Student: The target is large ribosomal subunit protein bL9 from a Planctomycetota bacterium: MPAAHQAGRQAGALHGHPELHQLGGAMKLLLQEQVKGLGEPGDVVDVADGYGRNYLLPERLAVPNTPENRRRIETQKLLQLQREAERRELAEAVAKSLKNALLQVYMKAQADGSLYGAVTAAVVVEVVEKAKGLNIEERWVQLEAPLKKIGDYDISLKMPGENACTFKLTVLPEDEA

The starting design is an antibody Fv, numbered sequentially along each chain: VH: EVQLQESGPSLVKPSQTLSLTCSVTGDSITSAKWSWIRKFPGNKLEYMGYIGILGFTFYHPSLKSRISITRDTSKNQYYLQLNSVTTEDTATYYCARGNLDYWGQGTSVTVSS VL: DIVLTQSPATLSVTPGDSVSLSCRASQSVYNSLHWYQQKSHESPRLLIKYADELVSGIPSRFSGSGSGTDFTLSINSVETEDFGMYFCQQGLTELLTFGGGTKLEIK

In silico complex, binder last:
């Protein structure tokens, strides 16, 4: 039982009323983004003129409800779902390939184990590509800082769709002077 | 701004070795992988291979027996060597950063007697 | 080898037209497909990466779509500077491959 919830300035999540945005002078809009408490892309909503004119439309959260806009929004929604599915598929394949993997890289190091260079995210991508034949994105590699010493490390990947995996990387000295 | 520039001969005889140099500025050649690509007459592009951050190489399988990609970090340059060339190796050769976001201008190489 | 087939081979248009260029892969490359423009006497320029990510500095009239095996590059309202060759390239594995190209020319 909402009412006029709240003047068309902010649609509060406050308890509760509706019309909510809904009064004389109301407008019908087609959502093109999820709006909490109002709907999902593709939904047609009735809102107060002020809420639509001063928030939903300027923020591009909604558009006028026309057949052309409905078709466009449906196409955009389908494309977004397809992209999300593709990203999940690749992420799942990468995670499966790297599950429990033990990878090695040889780097030039000083006698105390300090590397002359560093293991960066780009180096990790190259190591994975050589070991598994898959090109992964550098931005998936979670390193707080480049690795500067020989040793054993757990490397985390954070991939689309809340996919994550961890594999082990051993950094070994290449040269002994 | 990363810039790449190819240099080398424009004419090579069959059975000889084609040697090209890519000079890189605006980035260290040890910070990325670096590729060679060629474009044949008729606009067909072929990826030839790369040298990686760690010095690993990858070569197109059809070229593996006669290609070499190397680098000189002190000069910030990397090189293509293609042995035993034939007229089918006539192409424009490009160097490029490994994700192919920056390309050199290209150098035209003709293999002819 | 992953083969990329581009169509049409040539597309003749008037400035202001909107066009779509097709790239089909012989097997799924997921979203690892990229688009390049090459004008006469220039090197290739990256336009779109990962099927739909517009590269910084590329005009917003360019867009990409598709996944798996079928991909499209769209140009909304072609400008005179857009004429030239367009190539798709897959980057799923170390052996990168390119499509045969589509020539966009003035009608």
């Amino acid at each position: 039982m909402p009412a006029a919830h709240q003047a068309g300035r902010q649609a509060g999540a406050l308890h509760g009323h509706p019309e909510l945005h809904q009064l004389g002078g109301a407008m019908k809009l087609l959502l093109q983004e999820q709006v909490k408490g109002l709907g999902e892309p593709g939904d047609v909503v009735d809102v107060a003129d002020g809420y639509g004119r001063n928030y939903l439309l300027p923020e591009r959260l909604a558009v006028p409800n026309t057949p052309e806009n409905r078709r466009r929004i449906e196409t955009q929604k389908l494309l977004q779902l397809q992209r999300e599915a593709e990203r999940r598929e690749l992420a799942e394949a990468v995670a499966k390939s790297l599950k429990n993997a033990l990878l090695q890289v040889y780097m030039k190091a000083q006698a105390d184990g300090s590397l002359y260079g560093a293991v960066t995210a780009a180096v990790v991508v190259e190591v994975v590509e050589k070991a598994k034949g898959l090109n992964i994105e550098e931005r998936w590699v979670q390193l707080e800082a480049p690795l500067k010493k020989i040793g054993d490390y757990d490397i985390s990947l954070k991939m689309p769709g809340e996919n994550a995996c961890t594999f082990k990387l051993t950094v070994l000295p290449e040269d002994e002077a | 701004e990363v810039q790449l520039q190819e240099s080398g001969p424009s004419l090579v005889k069959p059975s000889q070795t084609l040697s090209l140099t890519c000079s890189v500025t605006g980035d260290s050649i040890t910070s990325a992988k670096w590729s060679w690509i060629r474009k044949f007459p008729g606009n067909k592009l072929e990826y030839m291979g790369y040298i990686g951050i760690l010095g690993f190489t990858f070569y197109h399988p059809s070229l593996k027996s006669r290609i070499s990609i190397t680098r000189d970090t002190s000069k910030n340059q990397y090189y293509l060597q293609l042995n035993s060339v034939t007229t089918e190796d006539t192409a424009t050769y490009y160097c490029a950063r490994g994700n192919l976001d920056y390309w050199g201008q290209g150098t035209s190489v003709t293999v002819s007697s | 080898d992953i083969v990329l087939t581009q169509s049409p081979a040539t597309l003749s248009v008037t400035p202001g037209d909107s066009v779509s260029l097709s790239c089909r892969a012989s097997q799924s490359v997921y979203n690892s497909l990229h688009w390049y423009q090459q004008k006469s006497h220039e090197s290739p320029r990256l336009l779109i990466k990962y099927a739909d990510e517009l590269v910084s500095g590329i005009p917003s009239r360019f867009s990409g779509s598709g996944s798996g095996t079928d991909f499209t590059l769209s140009i909304n309202s072609v400008e005179t500077e857009d004429f030239g060759m367009y190539f798709c390239q897959q980057g799923l594995t170390e052996l990168l491959t390119f499509g045969g190209g589509t020539k966009l020319e003035i009608k």

How does it sit?

Tutor: All structures and binding effects here are predictions, not measurements. Heavy-chain I53, L54 and F56 lie along the target helix spanning A122 to K130, and heavy-chain K33 pairs with target E129. The light chain meets another target helix, from R83 to L90, and its CDR-L3 backbone hydrogen-bonds to the target loop at N135.

Student: The first trial is heavy-chain F56W, in CDR-H2, where phenylalanine packs on target K130. Does the variant bind less well than the start?

Tutor: No, it is predicted to bind better and becomes the running best. Tryptophan keeps K130 and adds target V105, E126 and V127, so its larger ring probably buries more nonpolar surface.

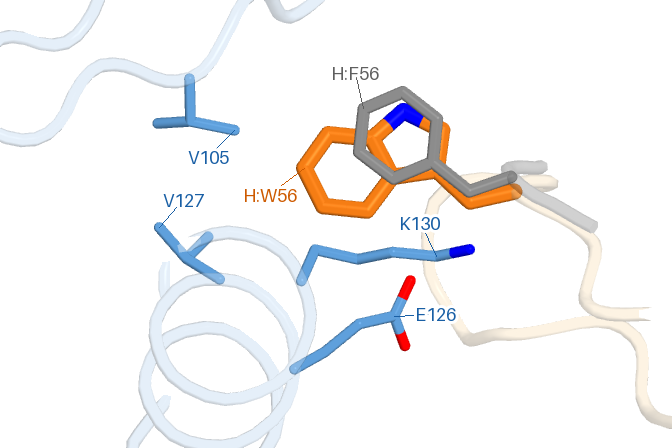
Heavy-chain F56W beside target V105, E126, V127 and K130, with the old side chain gray, the new one orange and target residues blue. These views use one predicted model apiece and draw its polar contacts as dashes; the text goes by what most predictions agree on, which may be fewer bonds.

Student: Take light-chain Y30S/G91P. Y30, in CDR-L1, rests on target E89 and L90, and the G91 backbone bonds to target N135. Is this tighter or looser than the running best?

Tutor: Looser, by prediction. Serine only grazes the helix. Proline keeps its bond to N135, but neighbouring light-chain L92 loses its own. Either lost packing or a stiffened loop could be responsible.

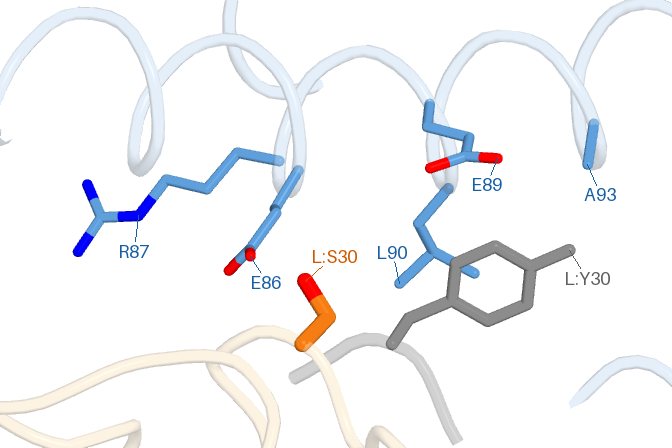
Light-chain Y30S with target E86, E89 and L90.

Student: Heavy-chain Y50 hardly reaches target E129 and K130, and light-chain N31 just brushes target R87 and L90. With heavy-chain Y50F and light-chain N31Y, would binding suffer?

Tutor: No, predicted binding improves, and both edits are carried forward. F50 settles against target E129, and Y31 covers target E86, R87 and L90. The added packing plausibly outweighs two lost polar contacts with target K130, though the credit belongs to the pair.

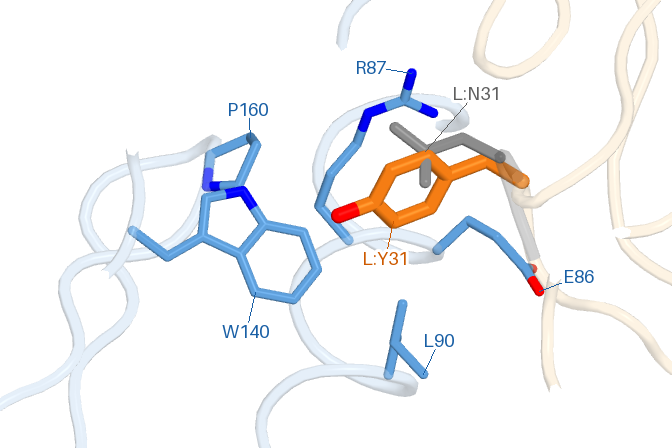
Light-chain N31Y with target E86, R87 and L90.

Student: Light-chain Y30 now lies against target E86, E89 and L90. Should I worry about Y30Q?

Tutor: Yes, binding is predicted to worsen. Glutamine makes only glancing contact with E86 and L90, and some CDR-L3 backbone bonds to target N135 shift or vanish. A flexible polar side chain seems a poor substitute for a ring here.

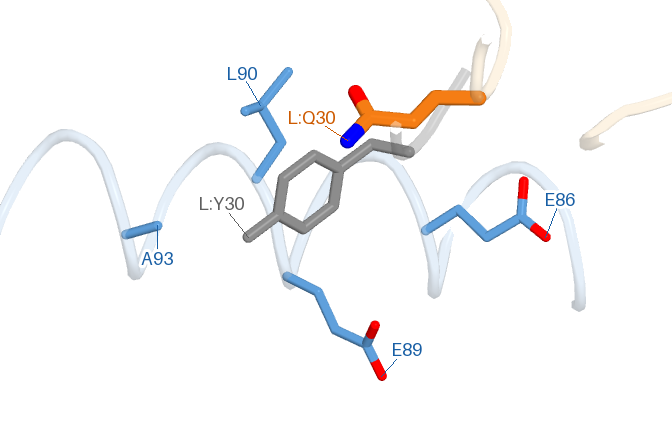
Light-chain Y30Q with target E86, E89 and L90.

Student: Heavy-chain W56 packs on target E126, V127 and K130, while light-chain D52, in CDR-L2, forms salt bridges with target R83 and R87. Does heavy-chain W56N with light-chain D52Q disrupt association?

Tutor: Yes, the modelled association weakens. N56 scarcely meets the helix, and Q52 hydrogen-bonds to R83 but forms no salt bridges. Losing the large ring is a likely cost, though the edits can't be separated.

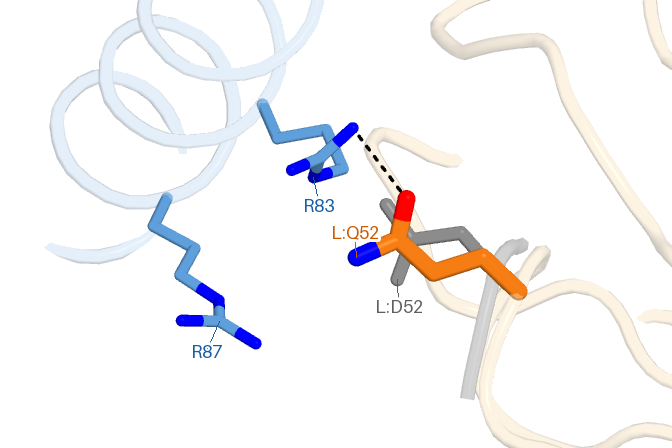
Light-chain D52Q with target R83 and R87.

Student: Light-chain Y31 covers target E86, R87 and L90. Does the Y31W variant hold on as well?

Tutor: No, it is expected to hold on less well. Tryptophan reaches target W140 and P160 but gives up E86, and light-chain D52 loses its salt bridge to target R87. The bulkier ring may disturb the arrangement around that arginine.

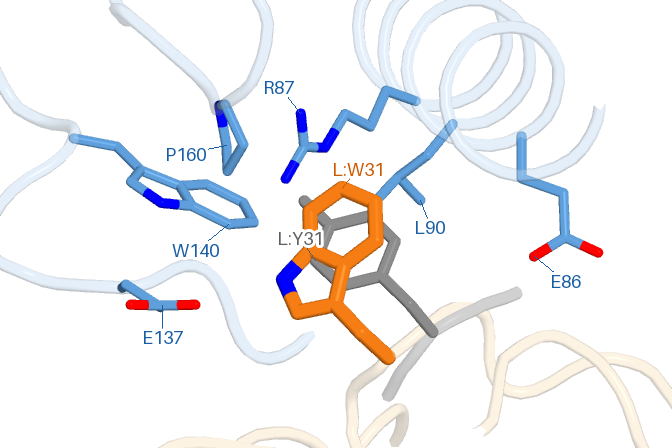
Light-chain Y31W with target E86, R87, L90, W140 and P160.

Student: Heavy-chain F50 sits against target E129, and light-chain L92 bonds backbone to backbone with target N135. Does heavy-chain F50I with light-chain L92R bind less well?

Tutor: Yes, less well in the predictions. I50 has no lasting target contact, and R92 still bonds to N135, but no longer backbone to backbone. Isoleucine may lack the ring's reach, and arginine may unsettle the loop pairing.

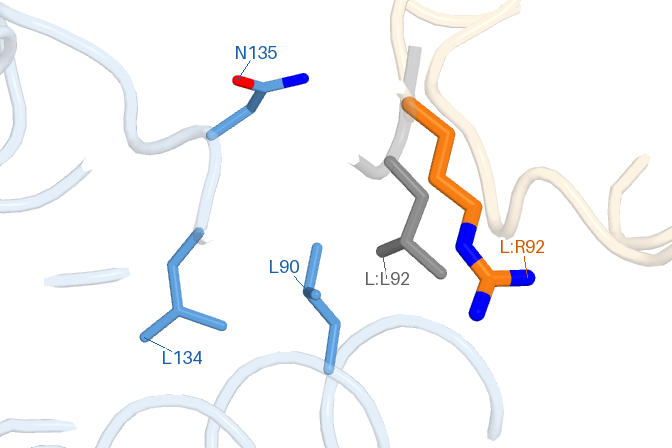
Light-chain L92R with target L90, L134 and N135.

Student: Heavy-chain K33, in CDR-H1, pairs with target E129, and light-chain Y31 packs around target R87. Is heavy-chain K33R with light-chain Y31A tighter or looser?

Tutor: The prediction is looser. R33 bridges to both target E126 and E129, but A31 barely reaches R87. The extra salt bridge probably can't repay the lost ring, and K33R alone remains untested.

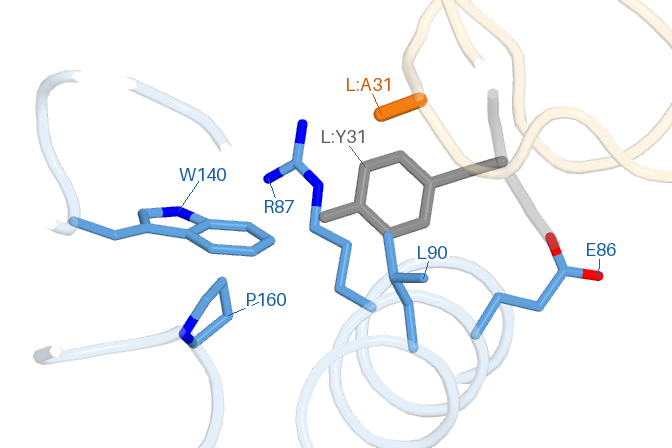
Light-chain Y31A with target E86, R87 and L90.

Student: Light-chain Y50 packs on target E137 and hydrogen-bonds to it and to target R87, while light-chain G91 bonds to target N135. Would binding suffer with light-chain Y50E/G91L?

Tutor: No, it is predicted to hold about steady, and the running best stays. L91 keeps the backbone bond, while E50 loses tyrosine's contacts and puts a negative charge near E137. That looks unfavorable, so the contacts don't explain the tie.

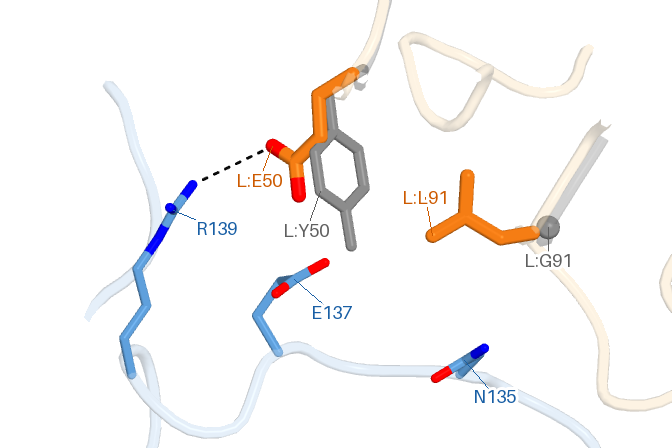
Light-chain Y50E/G91L with target N135, E137 and R139.

Student: Light-chain Y50G/L92R replaces that same tyrosine and the leucine paired with target N135. Should I be worried?

Tutor: Yes, predicted binding is far worse. G50 makes no stable contact, R92 only skims target G133 and N135, and light-chain D52 loses its bridge to target R87. Both L92R variants lose the backbone pairing, which casts suspicion on arginine, but glycine could also loosen CDR-L2.

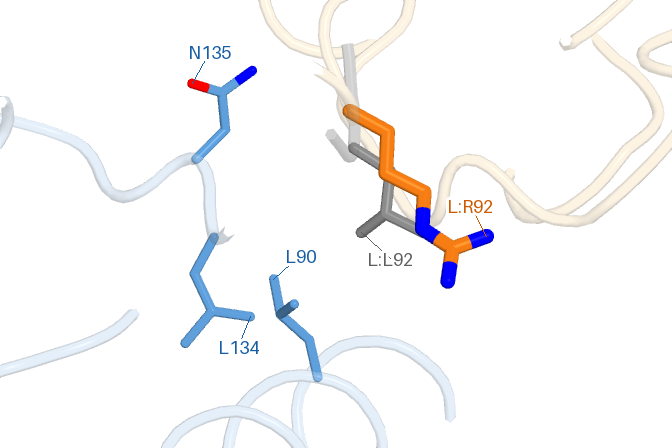
Light-chain L92R with target L90, L134 and N135.

Student: Heavy-chain S31 has no steady target contact. Light-chain E94 packs on target G133 and E129, despite sharing the latter's charge, and bonds to the G133 backbone. Does heavy-chain S31I with light-chain E94D disrupt association?

Tutor: Yes, computed association is much weaker. I31 makes no steady contact either. D94 loses the packing and the backbone bond yet stays near E129, so the shorter acid may keep the repulsion without the benefits. An indirect effect of I31 is also possible.

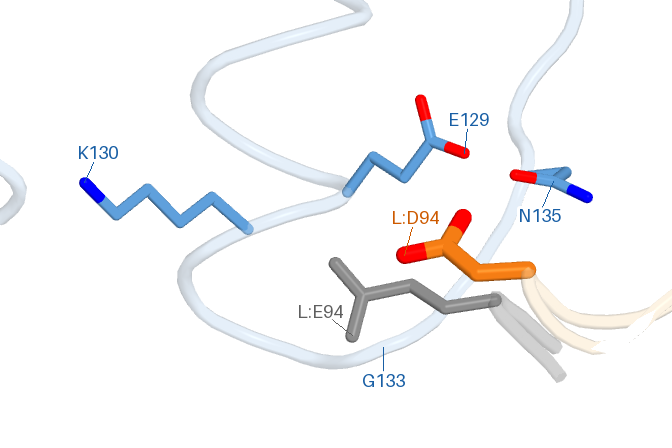
Light-chain E94D with target E129, G133 and N135.

Student: Heavy-chain N99, in CDR-H3, makes no lasting target contact, and the light-chain T93 backbone bonds to target N135. Does heavy-chain N99R with light-chain T93I hold on as well?

Tutor: Yes, and the prediction is even better, making this the running best. R99 forms a salt bridge with target E129 and hydrogen-bonds to the target I136 backbone. I93 keeps the N135 bond, light-chain L92 packs on target L134, and light-chain E94 no longer crowds E129. Better charge matching is a plausible reason, though neither edit is isolated.

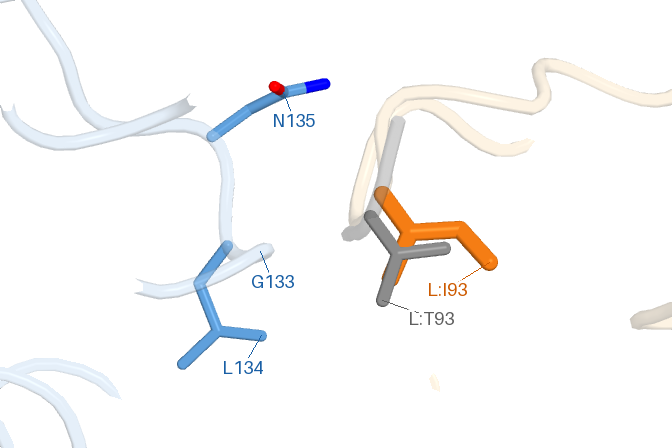
Light-chain T93I with target G133, L134 and N135.

Student: Light-chain Y30 rests on target E89 and L90, and light-chain D52 bridges target R83 and R87. Does light-chain Y30L/D52Y bind less well?

Tutor: Yes, it is predicted to. L30 keeps both packing partners. Y52 touches R83 and hydrogen-bonds to R87, but the salt bridges go, as does light-chain Y50's bond to R87. Weaker polar contacts may be the cause, though leucine may also be an imperfect stand-in for the ring.

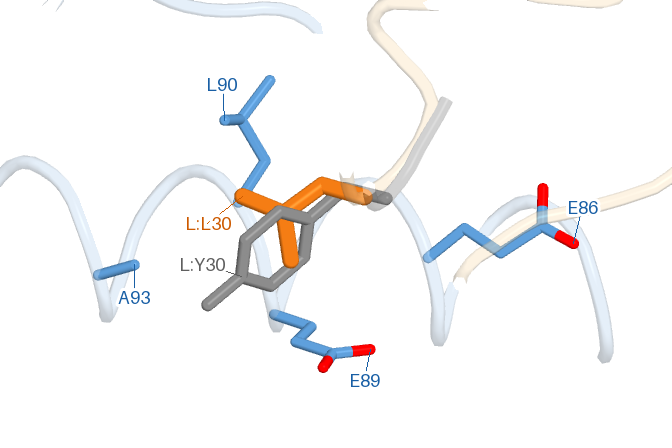
Light-chain Y30L with target E86, E89 and L90.

Student: Light-chain D52R/L92I changes that same aspartate, plus the leucine that packs on target L134 and pairs with target N135. Tighter or looser?

Tutor: Neither; predicted affinity roughly matches the running best, which is kept. R52 switches to target E86, while light-chain E53 picks up target R87. I92 preserves leucine's contacts and adds target L90. This helix carries both charges, so new salt bridges can apparently replace old ones.

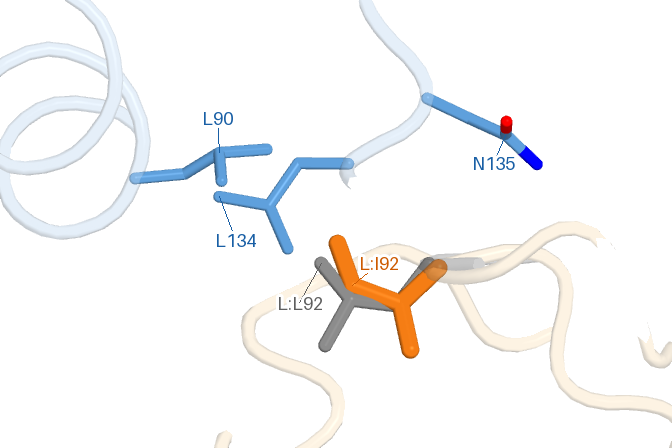
Light-chain L92I with target L90, L134 and N135.

Student: Heavy-chain I53 packs on target A122 and V123, and its backbone bonds to target E126. Would binding suffer with I53F?

Tutor: Yes, modelled binding suffers. Phenylalanine keeps the bond and V123, but trades A122 for packing on E126. The compact, branched isoleucine probably fits this small nonpolar patch better.

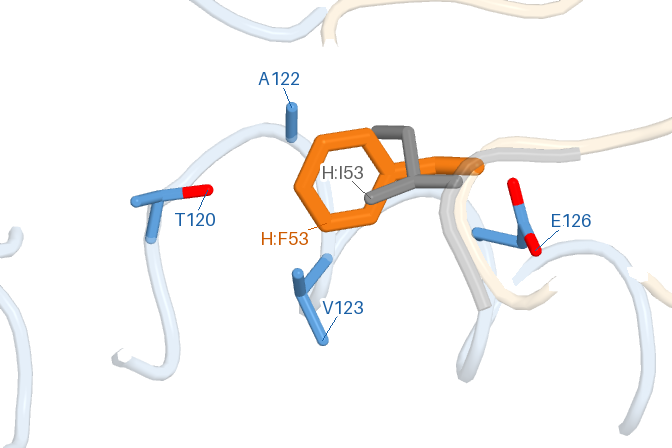
Heavy-chain I53F with target A122, V123 and E126.

Student: Which design is best overall?

Tutor: The one with heavy-chain Y50F/F56W/N99R and light-chain N31Y/T93I, predicted to bind far better than the start, with a confidently modelled interface: VH: EVQLQESGPSLVKPSQTLSLTCSVTGDSITSAKWSWIRKFPGNKLEYMGFIGILGWTFYHPSLKSRISITRDTSKNQYYLQLNSVTTEDTATYYCARGRLDYWGQGTSVTVSS VL: DIVLTQSPATLSVTPGDSVSLSCRASQSVYYSLHWYQQKSHESPRLLIKYADELVSGIPSRFSGSGSGTDFTLSINSVETEDFGMYFCQQGLIELLTFGGGTKLEIK

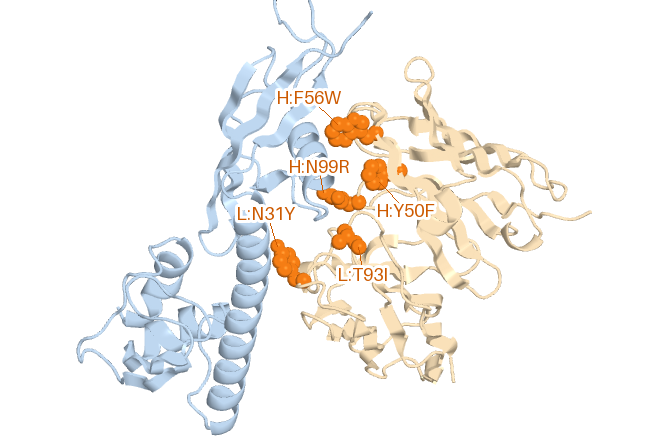
The final complex, with the target pale blue, the binder pale orange and side chains that differ from the start as orange spheres.

Student: So what does this target want from a binder?

Tutor: Along the target's A122 to K130 helix, the predictions favor aliphatic side chains at heavy-chain 53 and 54, tryptophan at heavy-chain 56, and positive charges at heavy-chain 33 and 99 facing target E129.

Around target L90, they favor tyrosines at light-chain 30 and 31. Light-chain 52 does best with a charged residue that finds a partner on that helix. At the target's N135 loop, they favor intact backbone bonds from light-chain 91 to 93, with leucine or isoleucine at 92.

They disfavor larger rings at heavy-chain 53 and light-chain 31, and glutamine at light-chain 30. With less certainty, since these edits come in pairs, they also argue against small residues at heavy-chain 56 or light-chain 30 and 31, and against light-chain Y50G, L92R and E94D.